The target is Factor VIII intron 22 protein from Entelegynae, possibly a single domain of it.

Target sequence: MYLEVGQSLRQLSRIKESIPYFLKAAELHRSCALSYINDIKQISDCRVVTGDYDGALNILTEIQTIAEKEGYKENGERIGAFTEILNEVEVTRILLLLLLQPPKYKLNPEHAKLLDRYANMDIEPVDYIDEDLYLLIQSLMIAIEERNESALLHLERDIWPKLNGQQNDILNEILKKYRDYALILPID

Starting nanobody, numbered sequentially along the chain: QVQLVESGGGLVQAGGSLRLSCAASGSIRSAKLMGWYRQAPGKQRELVATIILQVITKYADSVKGRFTISRDNAKNTVYLQMNSLKPEDTAVYYCRHRRRRRSKRNIYWGQGTQVTVSS

Structure prediction before any mutation:
Amino acid sequence: MYLEVGQSLRQLSRIKESIPYFLKAAELHRSCALSYINDIKQISDCRVVTGDYDGALNILTEIQTIAEKEGYKENGERIGAFTEILNEVEVTRILLLLLLQPPKYKLNPEHAKLLDRYANMDIEPVDYIDEDLYLLIQSLMIAIEERNESALLHLERDIWPKLNGQQNDILNEILKKYRDYALILPID
Amino acid sequence: QVQLVESGGGLVQAGGSLRLSCAASGSIRSAKLMGWYRQAPGKQRELVATIILQVITKYADSVKGRFTISRDNAKNTVYLQMNSLKPEDTAVYYCRHRRRRRSKRNIYWGQGTQVTVSS
């Protein structure tokens, strides 16, 4: 009931009105990790759409914590549904961090750890992240740091097919910070 | 298994130049990361320069503007051009590749070549 009403409000572009319904659905699903994650992921999506990127990051970090706690079988093997959740959550988190560019003093330990993992050329990606995407995101970080507009254009083309719609919207917001490239449209 | 062989090290006066070569036993087009590391006596090995996905280069702050990494895919060789050398550049320089993962091992190191910069 509440989840379906929230989803209907989202489809009607009544984004802020949908959030209380997703919160209620999450409360009712608190004993089932997958249902709870699905509900609060709706809230994260709404917050991205309304430009509340810090609020979205907080939810995605909570999802990561739950997935790491609940997402393993007794034998230590990851439950398959959590692999896809962890992939989407990590990619969205790193893109939001690249968009927000928080100063060191505002950077909580979980965000700092994620940024450090992508900045270090000696660390391999976690098993739920594609190696090519990991290297592309590392390259994106370098291109942003150096303000390399030519590299950003090249990277966007290669990154775009590996991202979902929301993640590509975040990527576009990152790239808007480089005024000249606003005239360069994705060819695909 | 890929083998990497460094060459071009030696003794040079401060302000001088050296060019290091890293010859690979197979095609370097499959390498995702290619780079140079160095280890001075009593210090940890550190990244000097890297090429990412054949396109993006990154340098340690201490060598920016003085060192240039490049590649020759036809010769399966990665180079490090080192200009304006300083005594603090003295170290063993190691070549490292990370290749497409097709097994558990995808990272390869060379044996190292000594660079000594005298004042």

All structures and binding effects here are computed predictions, not experimental measurements.

## Position 55

Binder V55, in CDR2, grazes target H154. If you tried V55→I, what outcome would you anticipate?

A predicted improvement, making this mutant the parent for further substitutions. I55 packs against target H154 and L155, so its extra carbon probably helps it reach that helix.

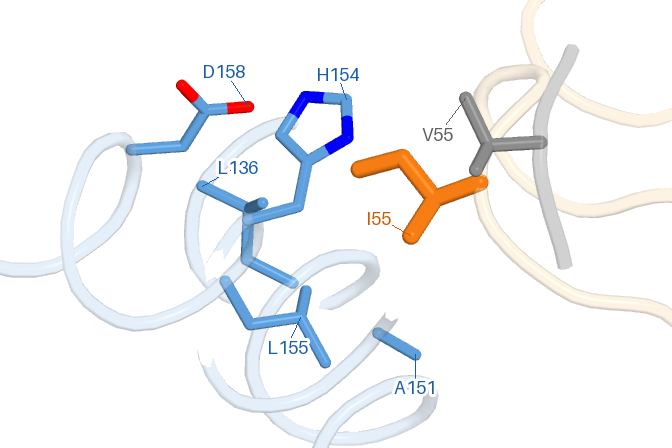
V55→I near target H154 and L155, with the old side chain gray, the new one orange and target residues blue. Here and below, any dashes link polar atoms that lie close in one sampled model; the description keeps to bonds found in a majority of the models.

## Position 107

Binder I107, in CDR3, brushes target E124. Does I107→K hurt binding?

Yes, predicted binding weakens, and the parent stays. K107 finds no steady partner, and binder R101 loses its salt bridge to target E124. Another positive charge may unsettle this already basic loop.

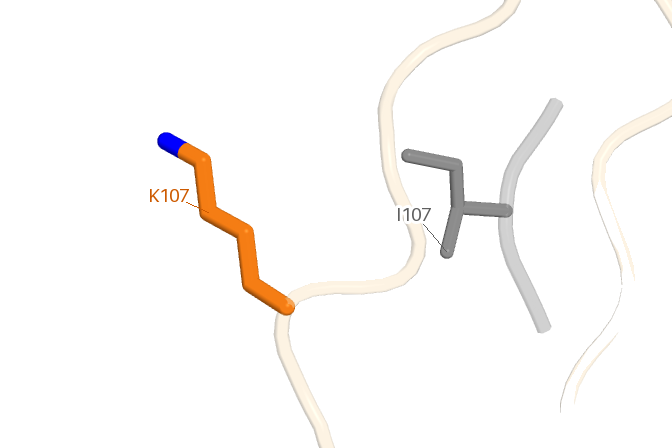
I107→K, with the old binder laid onto the new pose.

## Positions 32 and 52

Binder K32, in CDR1, pairs with target D132 and lies against L135; binder I52, in CDR2, packs against target M121 and L135. What would you expect from K32→L + I52→P?

Expect much weaker predicted binding, with no reliable pose. Proline may distort CDR2, but this discarded pair cannot separate the two substitutions.

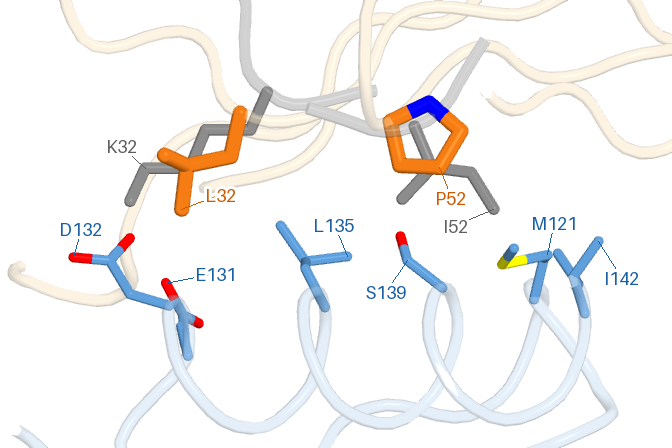
K32→L + I52→P near target M121, D132 and L135.

## Positions 57 and 107

Binder T57, in CDR2, skims target I142 and E146, while binder I107 brushes target E124. What outcome would you anticipate for T57→V + I107→R?

A large predicted decline, so both are dropped. V57 remains peripheral and R107 has no steady contact, although binder I55 gains target A151. Added charge at 107 is again a suspect, but the contacts explain little.

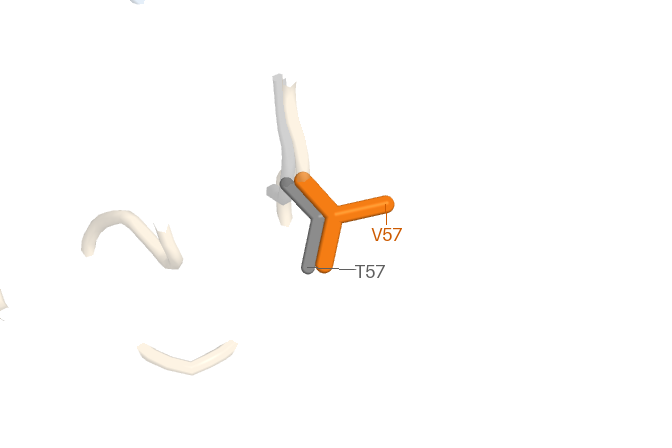
The T57→V substitution.

## Positions 33 and 56

Binder L33, in CDR1, rests on target L135; binder I56, in CDR2, covers target S139, I142 and A143. Does L33→W + I56→V hurt binding?

No, predicted binding is essentially unchanged, and the parent stays. W33 lies against target M121 instead, and V56 gives up target A143. Binder I55 gains target A151, while binder Y37 loses its packing on target D122 and binder R101 its salt bridge. Gains and losses may cancel.

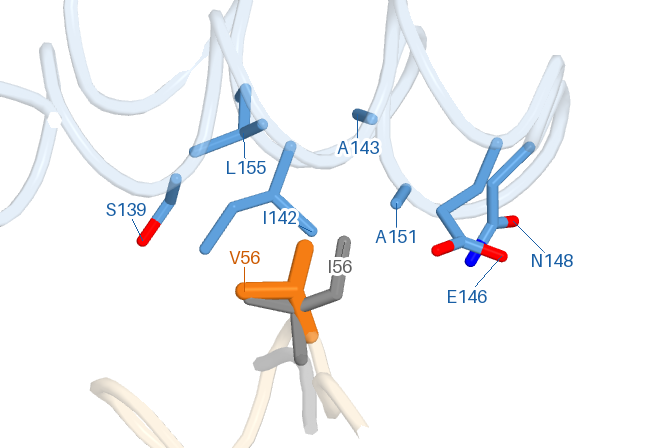
I56→V near target S139, I142 and A143.

## Position 50

Binder T50, in CDR2, only just reaches target M121. What would you expect from T50→W?

Expect far weaker predicted binding; the mutant is set aside. W50 does pack against target M121, but binder Y37 and I56 lose their packing on target D122 and A143, respectively. The bulky ring probably pushes its neighbors out of place.

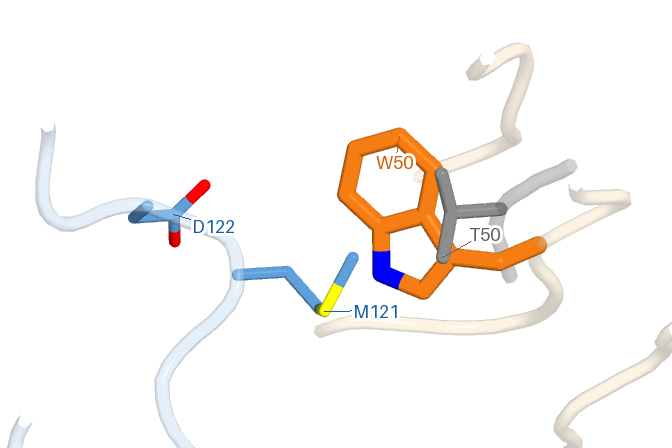
T50→W beside target M121 and D122.

## Positions 56 and 57

Binder I56 covers target S139, I142 and A143, and binder T57 skims target I142 and E146. If you tried I56→V + T57→S, what would you anticipate?

A predicted improvement, and both join the parent. V56 keeps target S139 and I142, while S57 stays peripheral. Smaller side chains might let CDR2 settle more comfortably, though no new contact explains the gain and neither substitution can claim it alone.

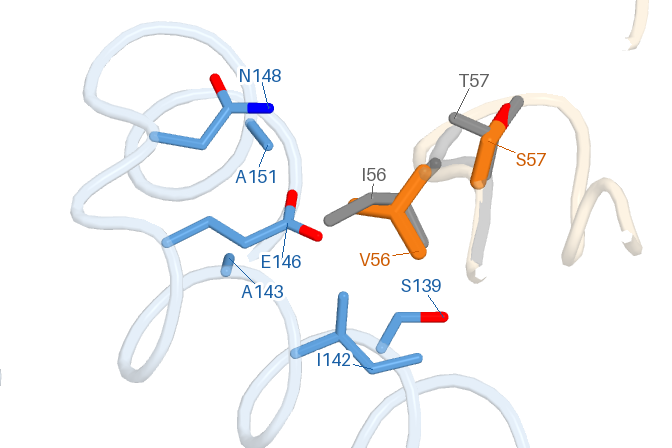
I56→V + T57→S near target S139, I142, A143 and E146.

## Position 53

Binder L53, in CDR2, nestles against target L135 and L136. Does L53→T hurt binding?

Yes, predicted binding falls sharply, so leucine stays. T53 keeps both contacts and hydrogen-bonds to target S139, while binder T50 and R100 gain target M121 and E131. However, binder K32 leaves target L135, binder I55 leaves target L155, and binder R101 loses its salt bridge. A hydrogen bond apparently cannot replace leucine's hydrophobic bulk.

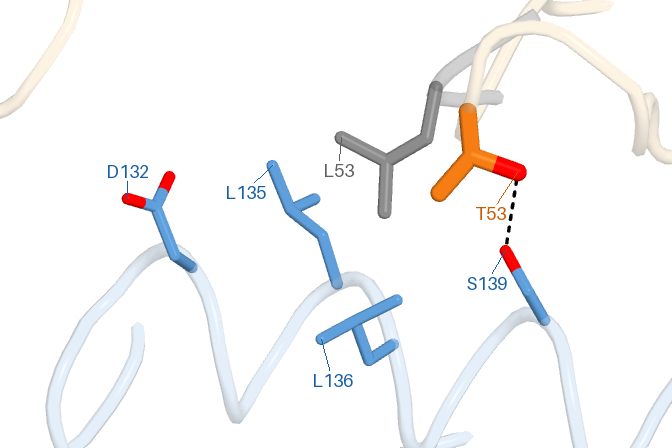
L53→T near target L135, L136 and S139.

## Positions 53 and 56

Binder L53 meets target L135 and L136, and binder V56 meets target S139 and I142. What would you expect from L53→P + V56→T?

Expect much weaker predicted binding and no credible pose; neither is kept. Proline constrains the backbone and threonine puts a hydroxyl into a largely nonpolar contact, so either could be responsible.

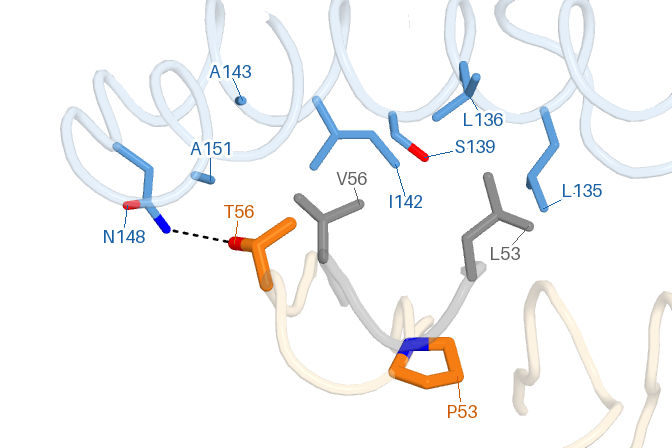
L53→P + V56→T near target L135, L136, S139 and I142.

## Positions 33 and 55

Binder L33 rests on target L135, and binder I55 now spans target A151, H154 and L155. What outcome would you anticipate for L33→F + I55→L?

A steep predicted decline, leaving the parent in place. F33 switches to target M121, L55 loses target A151, and binder R101's salt bridge disappears. Tryptophan made the same switch in a neutral pair, so shape at 55 may matter, though this is unproven.

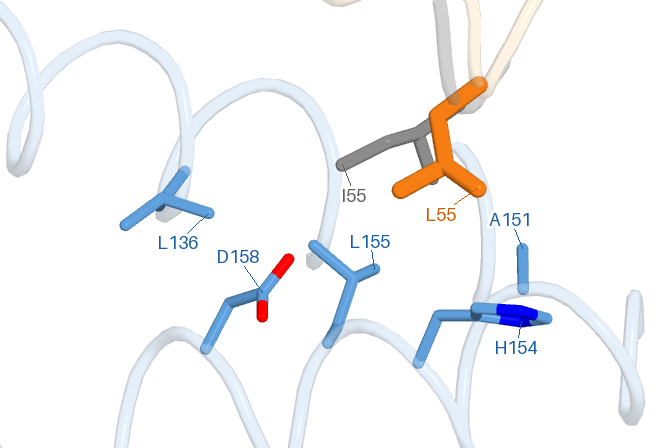
I55→L near target A151, H154 and L155.

## Position 57

Binder S57 lies at the fringe of target I142 and E146. Does S57→Y hurt binding?

No, predicted binding hardly moves, and serine stays. Y57 makes the same glancing contacts, suggesting that this position has spare room but little to grip.

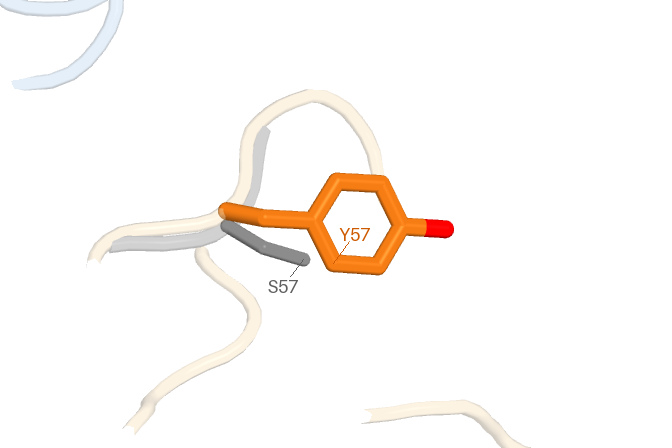
The S57→Y substitution.

## Position 58

Binder K58, in CDR2, hydrogen-bonds to the backbone of target A119 and packs against M121 and I142. What would you expect from K58→R?

Expect weaker predicted binding, so lysine remains. R58 keeps target I142 and gains a salt bridge to E145, but loses A119 and M121. Lysine's fit seems worth more than the new charge pair.

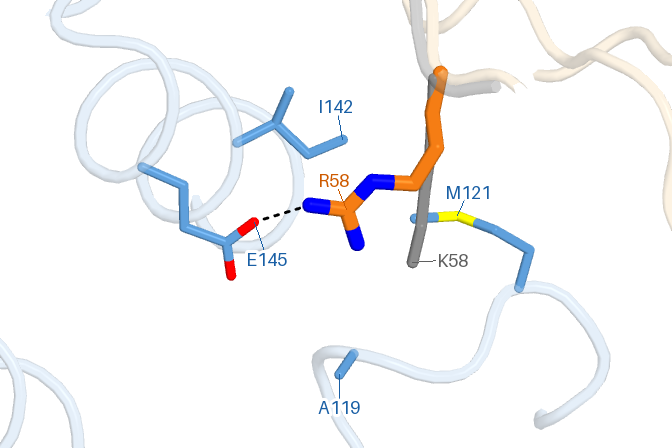
K58→R among target A119, M121, I142 and E145.

## Positions 33 and 57

Binder L33 packs against target L135, while binder S57 skims target I142 and E146. If you tried L33→K + S57→D, what would you anticipate?

A large predicted decline without a dependable pose, so both are dropped. Lysine brings charge to a hydrophobic contact, and aspartate may repel target E146; either could contribute.

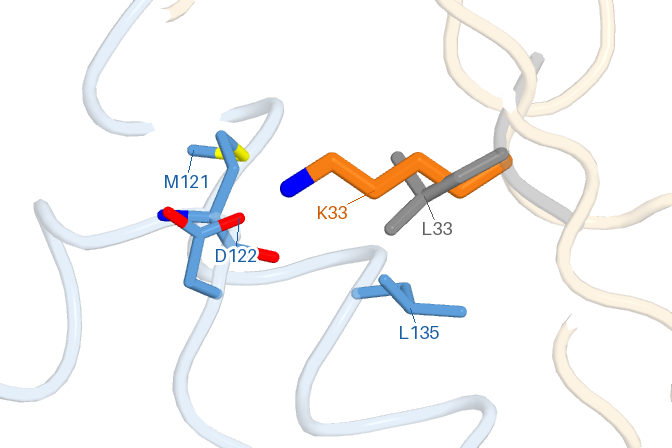
L33→K near target M121, D122 and L135, with the mutant laid onto the earlier design's pose.

## Positions 52 and 55

Binder I52 bridges target M121 and L135, and binder I55 spans target A151, H154 and L155. Does I52→T + I55→A hurt binding?

Yes, predicted binding drops greatly, no convincing pose emerges, and the parent stays. Shrinking both isoleucines probably strips too much hydrophobic surface from CDR2.

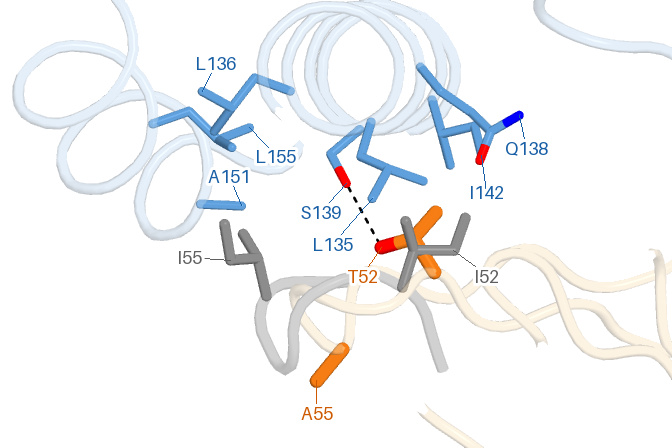
I52→T + I55→A near target L135, A151 and L155.

## Positions 53 and 96

Binder L53 lies against target L135 and L136, and binder R96, in CDR3, forms a salt bridge with target D122. What would you expect from L53→N + R96→V?

Expect far weaker predicted binding, with the pose uncertain; neither is adopted. A polar residue at 53 may cost packing, as threonine seemed to, though removing the salt bridge could also matter.

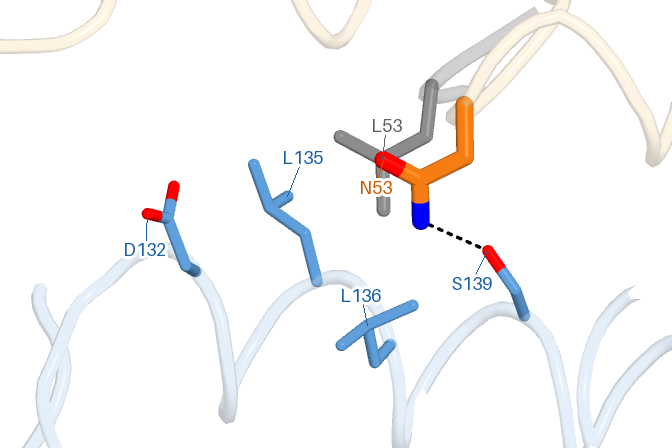
L53→N near target L135 and L136.

## Positions 52 and 56

Binder I52 contacts target M121 and L135, and binder V56 contacts target S139 and I142. What outcome would you anticipate for I52→F + V56→T?

A severe predicted decline with no trustworthy pose, so the parent stands. Phenylalanine may crowd its site, but V56→T also appeared in an earlier poor pair, leaving the cause unresolved.

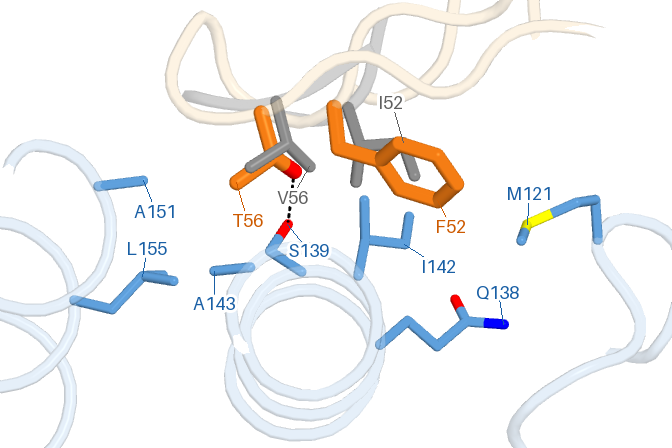
I52→F + V56→T near target M121, S139 and I142.

## Positions 32 and 34

Binder K32 pairs with target D132 and touches L135; binder M34, also in CDR1, has no steady target contact. Does K32→L + M34→V hurt binding?

No, it is predicted to help, and both enter the parent. L32 gives up the salt bridge and packs against target E131 and L135, while V34 makes no steady contact. Leucine may extend the hydrophobic patch, or valine may act indirectly. In hindsight, proline looks the likelier problem in K32→L + I52→P.

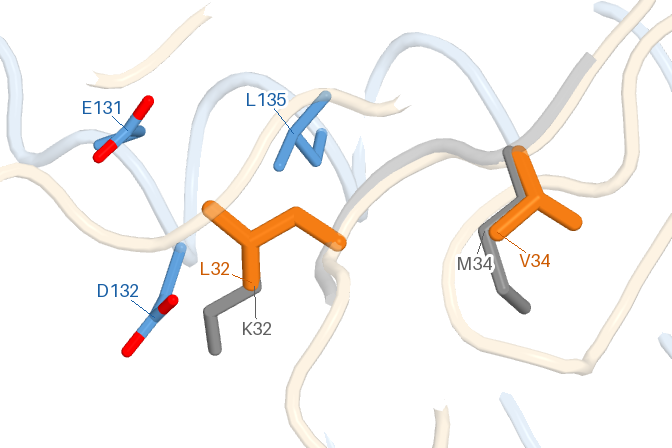
K32→L + M34→V near target E131, D132 and L135.

## Position 54

Binder Q54, in CDR2, has no lasting contact with the target. What would you expect from Q54→D?

Expect roughly unchanged predicted binding, and glutamine stays. D54 also finds no partner, which probably explains why its charge matters little.

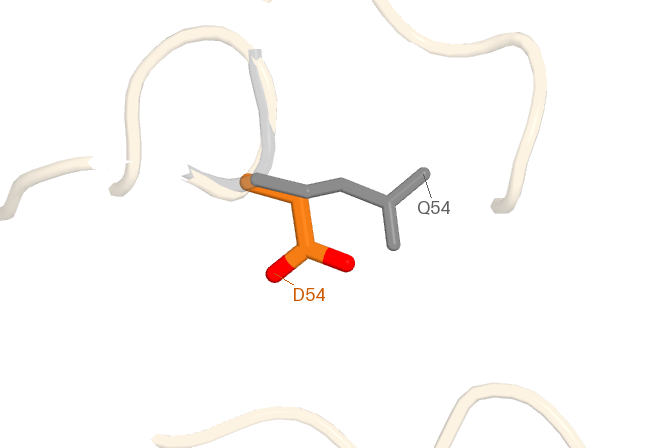
The Q54→D substitution.

## What does this target want from a binder?

The best design carries K32→L + M34→V + V55→I + I56→V + T57→S. Its modelled interface is confident, and its predicted binding is far better than the starting nanobody's.

Final sequence: QVQLVESGGGLVQAGGSLRLSCAASGSIRSALLVGWYRQAPGKQRELVATIILQIVSKYADSVKGRFTISRDNAKNTVYLQMNSLKPEDTAVYYCRHRRRRRSKRNIYWGQGTQVTVSS

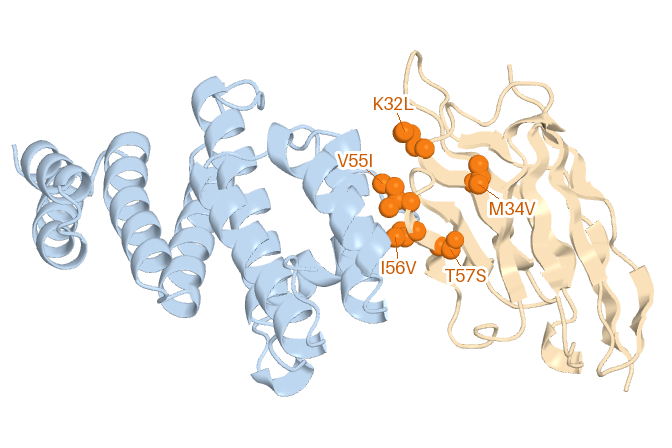
The final complex, with the target pale blue, the binder pale orange and side chains that differ from the start as orange spheres.

The predictions favor medium-sized aliphatic side chains across the target's helices and neighboring loop. Binder L32, L33, I52 and L53 surround target L135, with binder L33, L47 and I52 also covering target M121. Binder I55 reaches target A151, H154 and L155, and binder V56 meets target S139 and I142.

Around that core, they favor well-placed polar partners. Binder K58 hydrogen-bonds to the backbone of target A119, and binder Y37 to target D122. Binder R98, R100 and R101 pair with target E131, D132 and E124, respectively, and binder N106 also hydrogen-bonds to target E124. Binder positions 54 and 57 show some tolerance.

The predictions argue against tryptophan at binder position 50, threonine at 53, arginine at 58 and added positive charge at 107. Less certainly, because the evidence comes from pairs, they disfavor proline at 52 or 53 and polar replacements elsewhere in the hydrophobic core. A new hydrogen bond or salt bridge appears not to pay when existing packing is lost.